# A Nanobody on a Charged Helical Surface: Prefoldin Subunit Beta

The target was prefoldin subunit beta from Candidatus Pacearchaeota, and the binder was a nanobody. The surface to be covered lay on two helical stretches of the target. The first ran from Ile6 to Asn31 and the second from Glu82 to Glu100. Leu9, Leu16, Met21 and Ala92 offered small greasy patches, but most of the surface was polar or charged. Glu13, Glu82, Glu85 and Glu93 were acidic, while Arg23 and Arg96 were basic. A binder here had to find nonpolar footholds among charges and place its own charges with care.

Every structure and outcome below was computed, and nothing was measured at the bench.

Target sequence: MDQEKIQELQVLERNLQNFSMQRQAFQMELNEAENALNEIKNSSSDIYKMTGTIMIKADKEKTVKELEEKKKLLEMRISSIEKQESLVSSNAEKIRKEIEKDKK

Starting nanobody sequence: QVQLAESGGGLVQPGGSLRLSCSASGGYSSLTRMGWYRQAPGKQRELVASIGIIGSSDTNYADSVKGRFTISRDNVEKRVYLEMNNLKPEDTAVYYCNARTVLSDYWGQGTQVTVSS

A model of the two together, with the target as the first chain:
């Protein structure tokens, strides 16, 4: 059994877990931005934001633009992490196949 | 520990269709791939189809099923599916769900698929 390959797999597993945690955090942010956009677009009510201890009326059009820009950035970050996850997973499969072949 | 449960097997006539489902619990976020293997009496277990769970959903098919079988995933429901069309008697086997992590393989109990007139 090749201890160096097993240790390499353990490193890849740790990297993959870190990428997955980052992607999930960005996905939560994306979901929040999407929910906010839906609430604003489905309501004719004014919107407000908390500034210290008071609520201040916010500009709907500016807020929608900022949320859409944030959504686009988050989608790009998630896509980038998914590509990194795919690369790590592919490398791990290659090493697993080498270990399995040696056991035959 | 990942636990796998298959459903959807059965008896079908040649040319018919079946849809297999496999649910995964207890560790879905650690999976890199899931797939289906089959084992006919007197033969070795062989890959039928696999799909990536993390990252992109790249697929891989055995040559004998290309164009007839389609694997898909639902990461929200933590399931994979195998749509089997134009079934042939040669497809008769026990079908096993497989899930892989970086270090380990997990297997279901198997579901019988029989293609016979």
């Amino acid at each position: 059994m090749d201890q160096e390959k097993i240790q390499e797999l353990q490193v890849l597993e740790r990297n993959l877990q870190n990428f997955s945690m980052q992607r999930q955090a960005f996905q939560m942010e994306l979901n929040e931005a999407e929910n906010a956009l839906n609430e604003i677009k489905n309501s004719s009510s004014d919107i407000y934001k908390m500034t210290g201890t008071i609520m201040i009326k916010a500009d709907k059009e500016k807020t929608v633009k900022e949320l859409e820009e944030k959504k686009k950035l988050l989608e790009m970050r998630i896509s980038s992490i998914e590509k990194q996850e795919s690369l790590v997973s592919s490398n791990a499969e290659k090493i697993r196949k080498e270990i399995e072949k040696d056991k035959k | 520990q990942v636990q796998l449960a298959e459903s959807g097997g059965g008896l079908v006539q040649p040319g018919g269709s079946l849809r297999l489902s496999c649910s995964a619990s207890g560790g879905y976020s650690s999976l890199t791939r899931m797939g289906w293997y089959r084992q006919a009496p007197g033969k070795q277990r062989e890959l039928v189809a696999s799909i990536g769970i993390i990252g992109s959903s790249d697929t891989n098919y055995a040559d004998s099923v290309k164009g007839r079988f389609t694997i898909s995933r639902d990461n929200v429901e933590k399931r994979v599916y195998l749509e089997m069309n134009n079934l042939k008697p040669e497809d008769t086997a026990v079908y096993y769900c497989n899930a892989r992590t970086v270090l380990s393989d997990y297997w279901g109990q198997g579901t019988q698929v029989t293609v016979s007139s």

Residues are numbered sequentially along each chain, not by an antibody scheme. Of the binder's three recognition loops, CDR1 included residues 29–32, CDR2 residues 52–56 and CDR3 residues 100–105. The starting nanobody had no reliable modelled placement on the target, so its own contacts could not be read. Each mutant was compared with the working design, which was replaced only when a mutant was predicted to bind better.

## S104D

This mutation replaced Ser104, in CDR3, with an aspartate. Taken alone, the S104D mutant was predicted to bind the target about as tightly as the working design, which stayed as it was.

In the mutant's model, the backbone of Asp104 hydrogen-bonded to the target's Arg96. No comparable contact could be read for Ser104. An acidic side chain near a basic residue is reasonable chemistry, but here it brought no predicted gain.

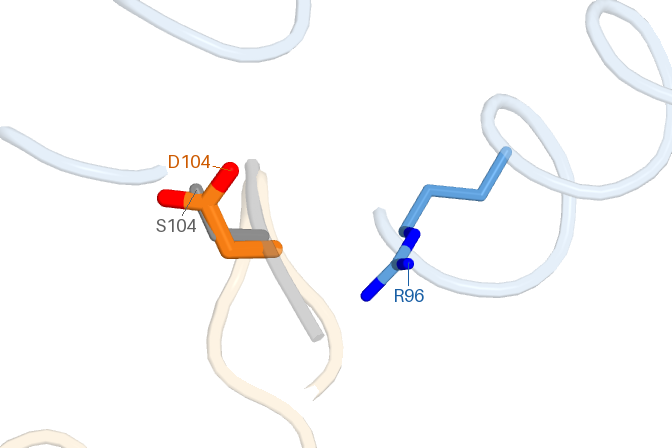
S104D in close-up, with the old side chain in gray, the new one in orange and the target's Arg96 in blue. Dashes in these pictures mark polar contacts in a single prediction; the text follows the consensus of the predictions, so the two can differ.

## V102T

Val102, also in CDR3, became threonine. V102T yielded a binder predicted to grip the target less firmly than the working design, and the valine was kept.

Neither version had a trustworthy pose, so no contact accounts for the loss. Threonine is close to valine in size but carries a hydroxyl group. The added polarity may have been unwelcome.

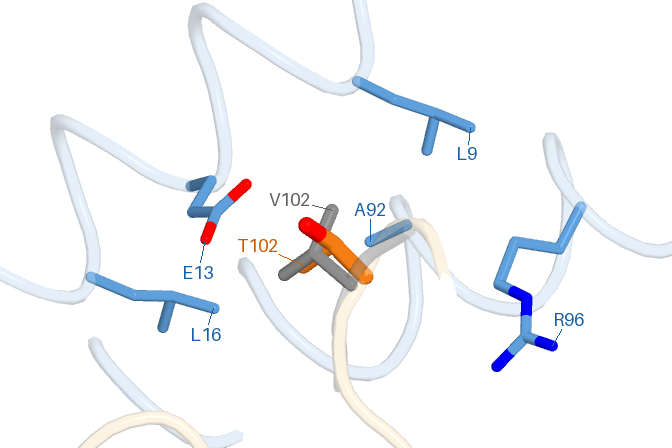
V102T beside the target's Leu9, Glu13, Leu16, Ala92 and Arg96.

## V102L and D105S

Here Val102 became leucine while Asp105, further along CDR3, became serine. With both mutations, the binder was predicted to bind the target less avidly, and neither was carried forward.

Leucine kept position 102 nonpolar but made it larger, and serine removed the negative charge at 105. Either change could have mattered, but the pair cannot be separated, and no dependable contacts were modelled before or after.

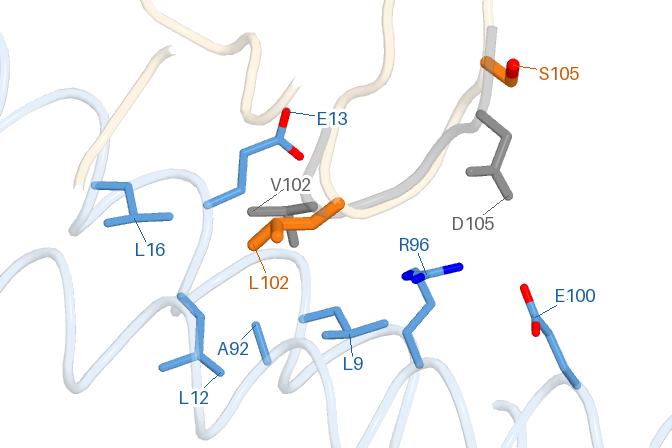
V102L and D105S near the target's Leu9, Leu12, Glu13, Leu16, Ala92, Arg96 and Glu100.

## S56P

In CDR2, Ser56 became proline. For this mutant, the modelled interface with the target was worse, so the working design again stood.

No contact by residue 56 could be read with confidence in either version. Proline stiffens the backbone, and that may have suited this loop poorly.

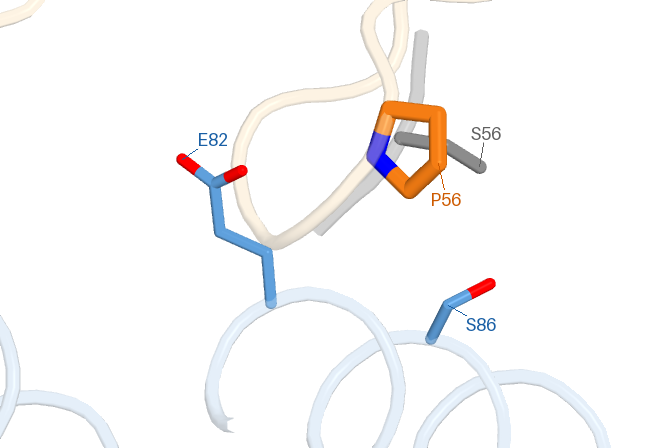
S56P in CDR2, with the target's Glu82 and Ser86.

## S29H and I54A

Two loops changed together: Ser29 in CDR1 became histidine, and Ile54 in CDR2 became alanine. The predicted outcome for engagement of the target was an improvement, and this mutant became the working design.

His29 now lay against the target's Gln17, Ser20, Met21 and Gln24, with hydrogen bonds to Ser20 and Gln24. Ala54 rested on Leu16. Neither original residue had offered a readable contact. Histidine's ring can both pack and hydrogen-bond, which plausibly suited this mixed patch, though the two mutations were never tested apart.

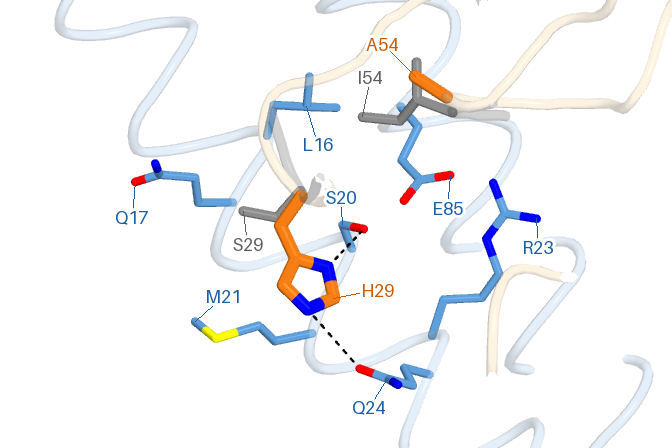
S29H and I54A around the target's Leu16, Gln17, Ser20, Met21, Arg23, Gln24 and Glu85, with the old binder laid onto the new pose.

## T32S

Thr32, in CDR1, was trimmed to serine. Given T32S, the model expected diminished binding, and the threonine stayed.

Thr32 had packed against the target's Ser89. Ser32 made only slight contact there and with Leu16. Serine lacks threonine's methyl group, so the smaller side chain probably left this spot less well filled.

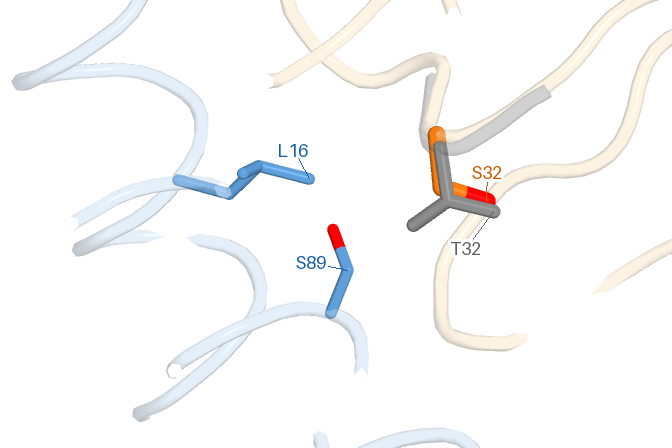
T32S in CDR1, facing the target's Leu16 and Ser89.

## L103D

Leu103, in CDR3, was exchanged for aspartate. Taken alone, the L103D mutant was predicted to bind the target far less tightly than the working design, which was left unchanged.

Leu103 had packed on the target's Leu9 and Glu13. With aspartate, no reliable pose remained. The likely reason is that a charged residue replaced a greasy one, and its negative charge matched that of nearby Glu13.

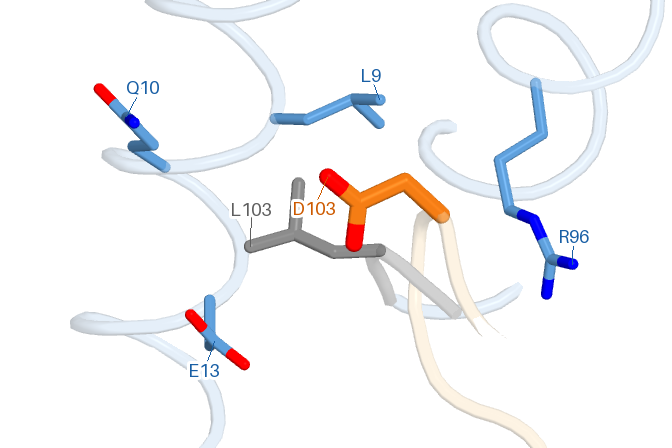
L103D laid onto the earlier design's pose, among the target's Leu9, Gln10, Glu13 and Arg96.

## T101S

Thr101, in CDR3, became serine, again a loss of one methyl group. T101S yielded a binder predicted to grip the target more firmly, and it became the working design.

The listed contact did not change: the backbone of residue 101 hydrogen-bonded to the target's Arg96 both before and after. The contacts therefore do not explain the gain.

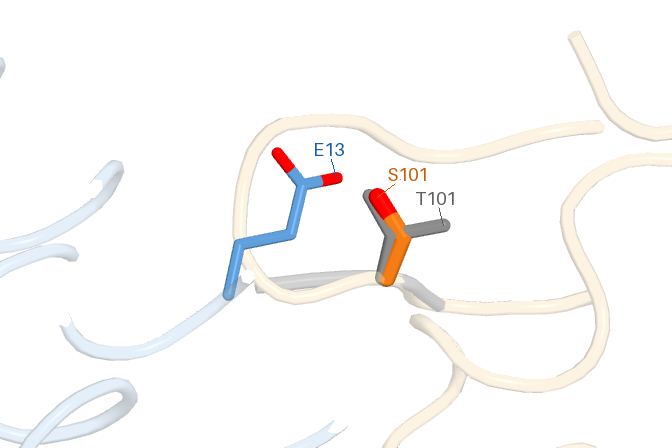
T101S in CDR3, with the target's Glu13.

## T32S and S104Q

T32S returned in the new background, now joined by S104Q, which put a longer, uncharged side chain in CDR3. With the pair, the binder was predicted to bind the target far less avidly, and both mutations were dropped.

Ser32 touched the target's Ser89 only lightly, where Thr32 had packed. Gln104 contacted Arg96 as faintly as Ser104 had. Nearby, the binder's Ser30 lost its hydrogen bonds to Glu13 and Gln17, though it now packed on Gln17. The weaker fit at position 32 may have contributed, but the share due to S104Q is unknown.

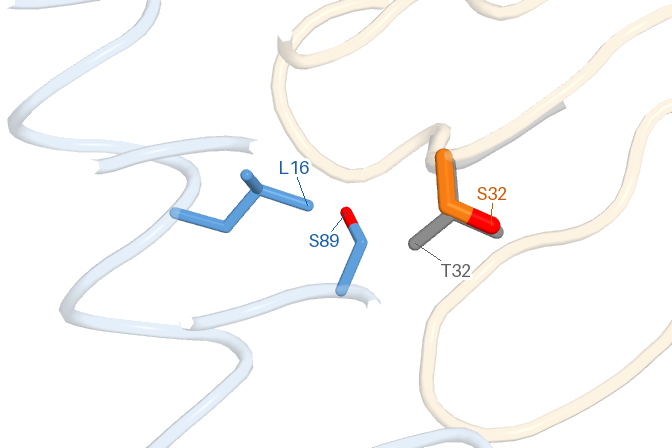
The T32S part of the double mutant, near the target's Leu16 and Ser89.

## I53P and S104G

Ile53 in CDR2 became proline, and Ser104 in CDR3 became glycine. For this mutant, the modelled interface was far worse, and the working design was retained.

The backbone of Ile53 had hydrogen-bonded to the target's Arg23, while Ser104 had made a light contact with Arg96. Neither contact could be placed reliably afterward. Proline alters the backbone itself, so it may have upset the contact at 53, but glycine's part cannot be excluded.

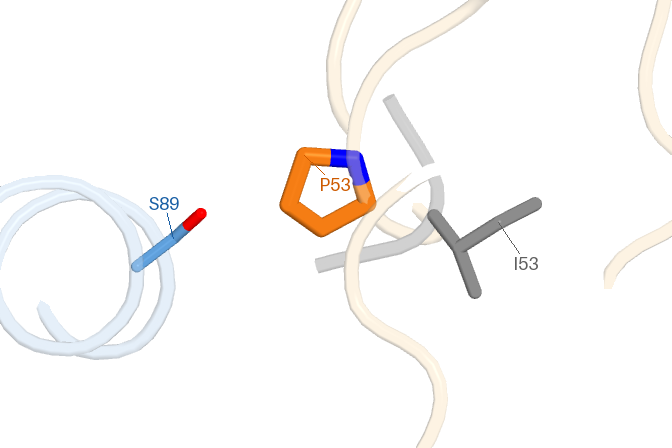
I53P laid onto the earlier design's pose, with the target's Ser89.

## R100D, L103V and S104D

Three CDR3 residues changed at once: Arg100 to aspartate, Leu103 to valine and Ser104 to aspartate. The predicted outcome for engagement of the target was essentially no change, so the working design was kept.

Arg100 had formed a salt bridge with the target's Glu93 and packed on Arg96, despite the like charge there. Asp100 made no steady contact, nor did Asp104. The binder's Asp105 also lost its salt bridge with Arg96, and Ser30 exchanged hydrogen bonds to Glu13 and Gln17 for packing on Gln17. Val103, still nonpolar, kept its predecessor's packing on Leu9 and Glu13, which may have helped limit the damage.

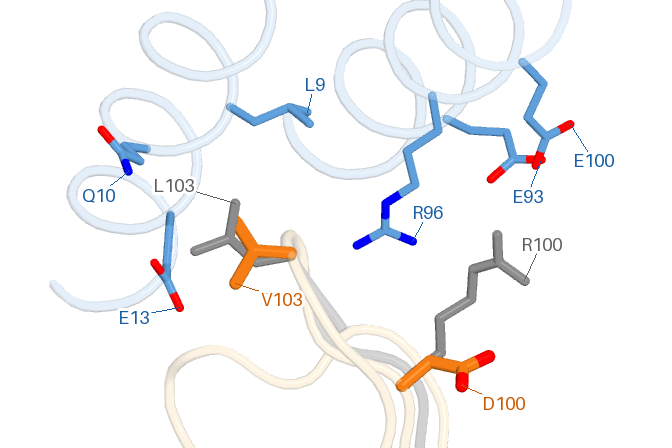
R100D and L103V among the target's Leu9, Gln10, Glu13, Glu93, Arg96 and Glu100.

## I53Q and S104Q

Ile53 and Ser104 both became glutamine. Given this pair, the model expected greatly diminished binding, and neither glutamine was carried forward.

The backbone hydrogen bond from residue 53 to the target's Arg23 could no longer be placed with confidence, nor could the light contact between residue 104 and Arg96. Glutamine still has a backbone able to hydrogen-bond, so the contacts alone do not explain the loss.

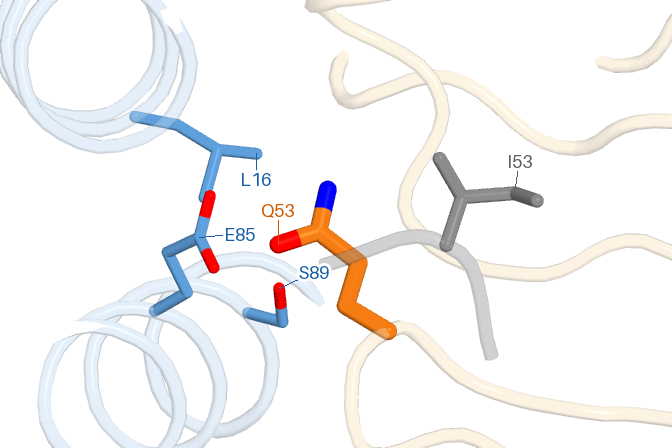
I53Q in CDR2, near the target's Leu16, Glu85 and Ser89.

## T32S and S101D

This mutant combined T32S in CDR1 with S101D in CDR3. Taken together, the mutations were predicted to make binding far less tight than in the working design, which remained in place.

Thr32's packing on the target's Ser89 and residue 101's backbone hydrogen bond to Arg96 both disappeared from any reliable model. T32S alone had earlier been predicted to weaken binding, so it may have contributed. How much S101D added cannot be told.

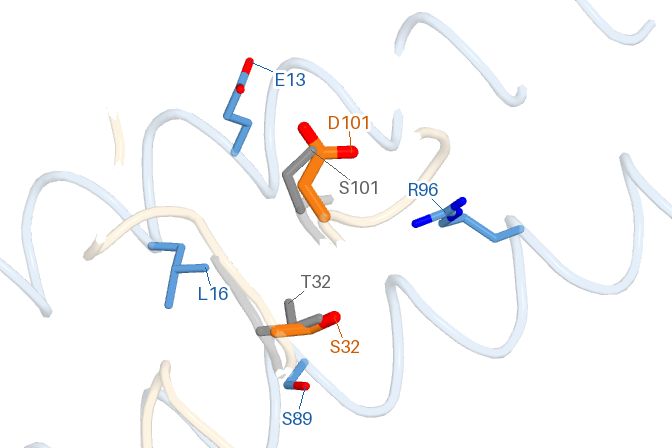
T32S and S101D laid onto the earlier design's pose, with the target's Glu13, Leu16, Ser89 and Arg96.

## T32L, G52N and S104D

Thr32 became leucine, Gly52 in CDR2 became asparagine, and Ser104 became aspartate. The triple mutant yielded a binder predicted to grip the target far more firmly, and it became the working design.

Leu32 packed on the target's Glu93 as well as Ser89, consistent with a larger side chain covering more surface. Asn52, like Gly52, made no steady contact. The backbone of Asp104 hydrogen-bonded to Arg96, where Ser104 had made only a light contact. Elsewhere, Arg100 now packed on Glu93 and Leu103 on Gln10, while Val102 lost its packing on Ala92. The gain belongs to the set, not to any one member.

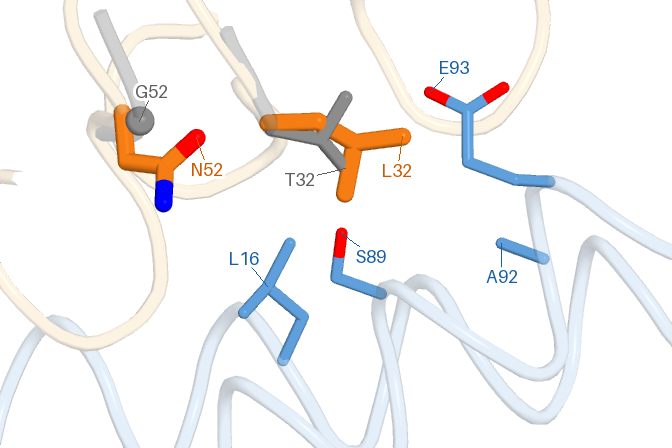
T32L and G52N, with the target's Leu16, Ser89, Ala92 and Glu93.

## L103D, in the new background

Leu103 was again replaced by aspartate, this time in the improved design. With L103D, the binder was predicted to bind the target far less avidly, and the leucine was kept.

Leu103 had packed on the target's Leu9, Gln10 and Glu13, and the mutant had no dependable pose. As before, a negative charge probably suited neither the nonpolar contact nor the neighboring glutamate.

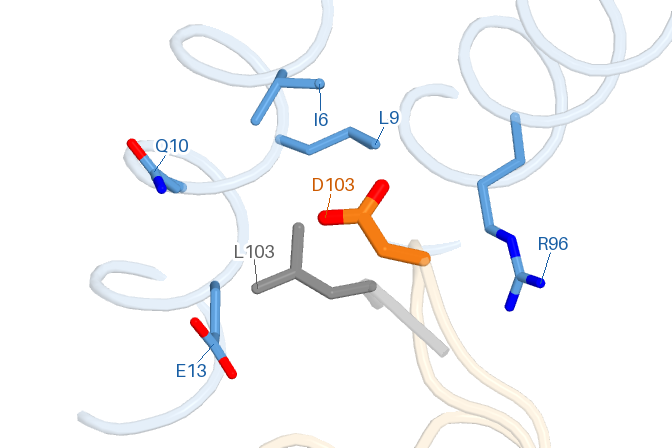
L103D laid onto the earlier design's pose, near the target's Ile6, Leu9, Gln10, Glu13 and Arg96.

## I53W and V102R

Ile53 became tryptophan, and Val102 became arginine. For this mutant, the modelled interface was far worse, and neither mutation was adopted.

Ile53's backbone hydrogen bond to the target's Arg23 and Val102's packing on Leu9 and Glu13 both lost their reliable placement. Both new side chains are much bulkier than the old ones, which may have disrupted the fit. Arginine's charge, though opposite to Glu13's, was evidently not enough to compensate.

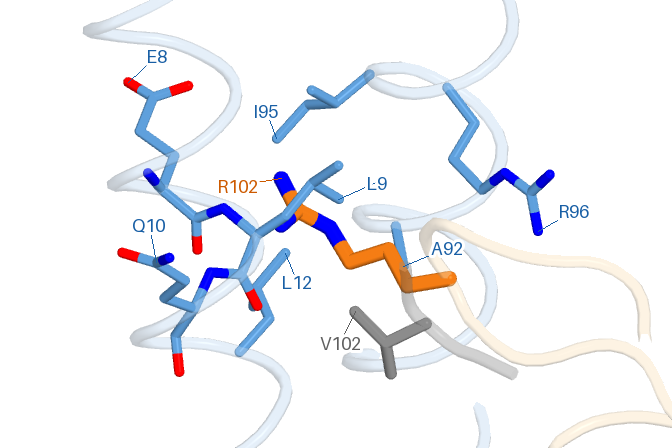
V102R laid onto the earlier design's pose, near the target's Glu8, Leu9, Gln10, Leu12, Ala92, Ile95 and Arg96.

## The Best Design

The best predicted binder was the T32L, G52N and S104D mutant, which also carried S29H, I54A and T101S. It was predicted to bind far better than the starting nanobody, and its modelled interface was well defined.

Final nanobody sequence: QVQLAESGGGLVQPGGSLRLSCSASGGYHSLLRMGWYRQAPGKQRELVASINIAGSSDTNYADSVKGRFTISRDNVEKRVYLEMNNLKPEDTAVYYCNARSVLDDYWGQGTQVTVSS

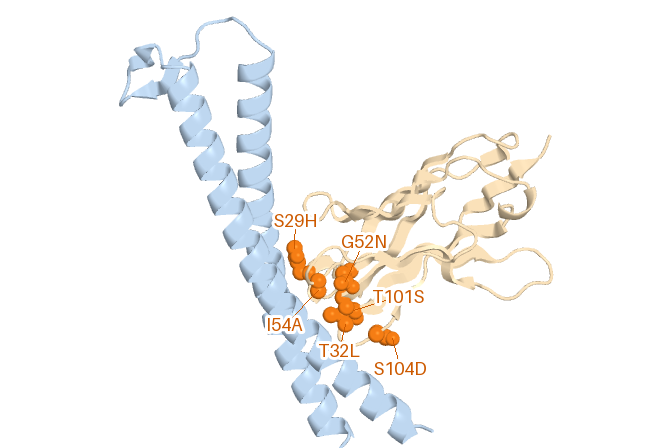
The whole final complex, with the target in pale blue, the binder in pale orange and the side chains changed from the start shown as orange spheres.

## What This Target Wants from a Binder

The predictions favor a nonpolar core in CDR3. Position 103 needs a greasy side chain against the target's Leu9 and Glu13: leucine served well, valine was tolerated within a triple mutant, and aspartate was strongly disfavored twice. Valine is the best choice seen at 102. Threonine weakened predicted binding by itself, while leucine and arginine did so only in company.

In CDR1, position 32 favors enough bulk to cover Ser89 and Glu93. Serine was too small, and leucine appeared in the strongest combination. Histidine at 29 suits the mixed patch around Gln17, Ser20, Met21 and Gln24, although its benefit was never separated from that of Ala54, which rests on Leu16.

In CDR2, Ile53 is best left alone. Proline, glutamine and tryptophan all accompanied large predicted losses, though always beside another mutation. Proline at 56 is also best avoided.

Around Arg96, serine is favored over threonine at 101. Aspartate at 104 was neutral alone but belonged to the best combination. Asp105 forms a salt bridge with Arg96, and Arg100 forms one with Glu93, yet the loss of both in the R100D triple mutant left predicted binding unchanged, so neither looks indispensable. Above all, the predictions warn against placing a negative charge beside Leu9 and Glu13.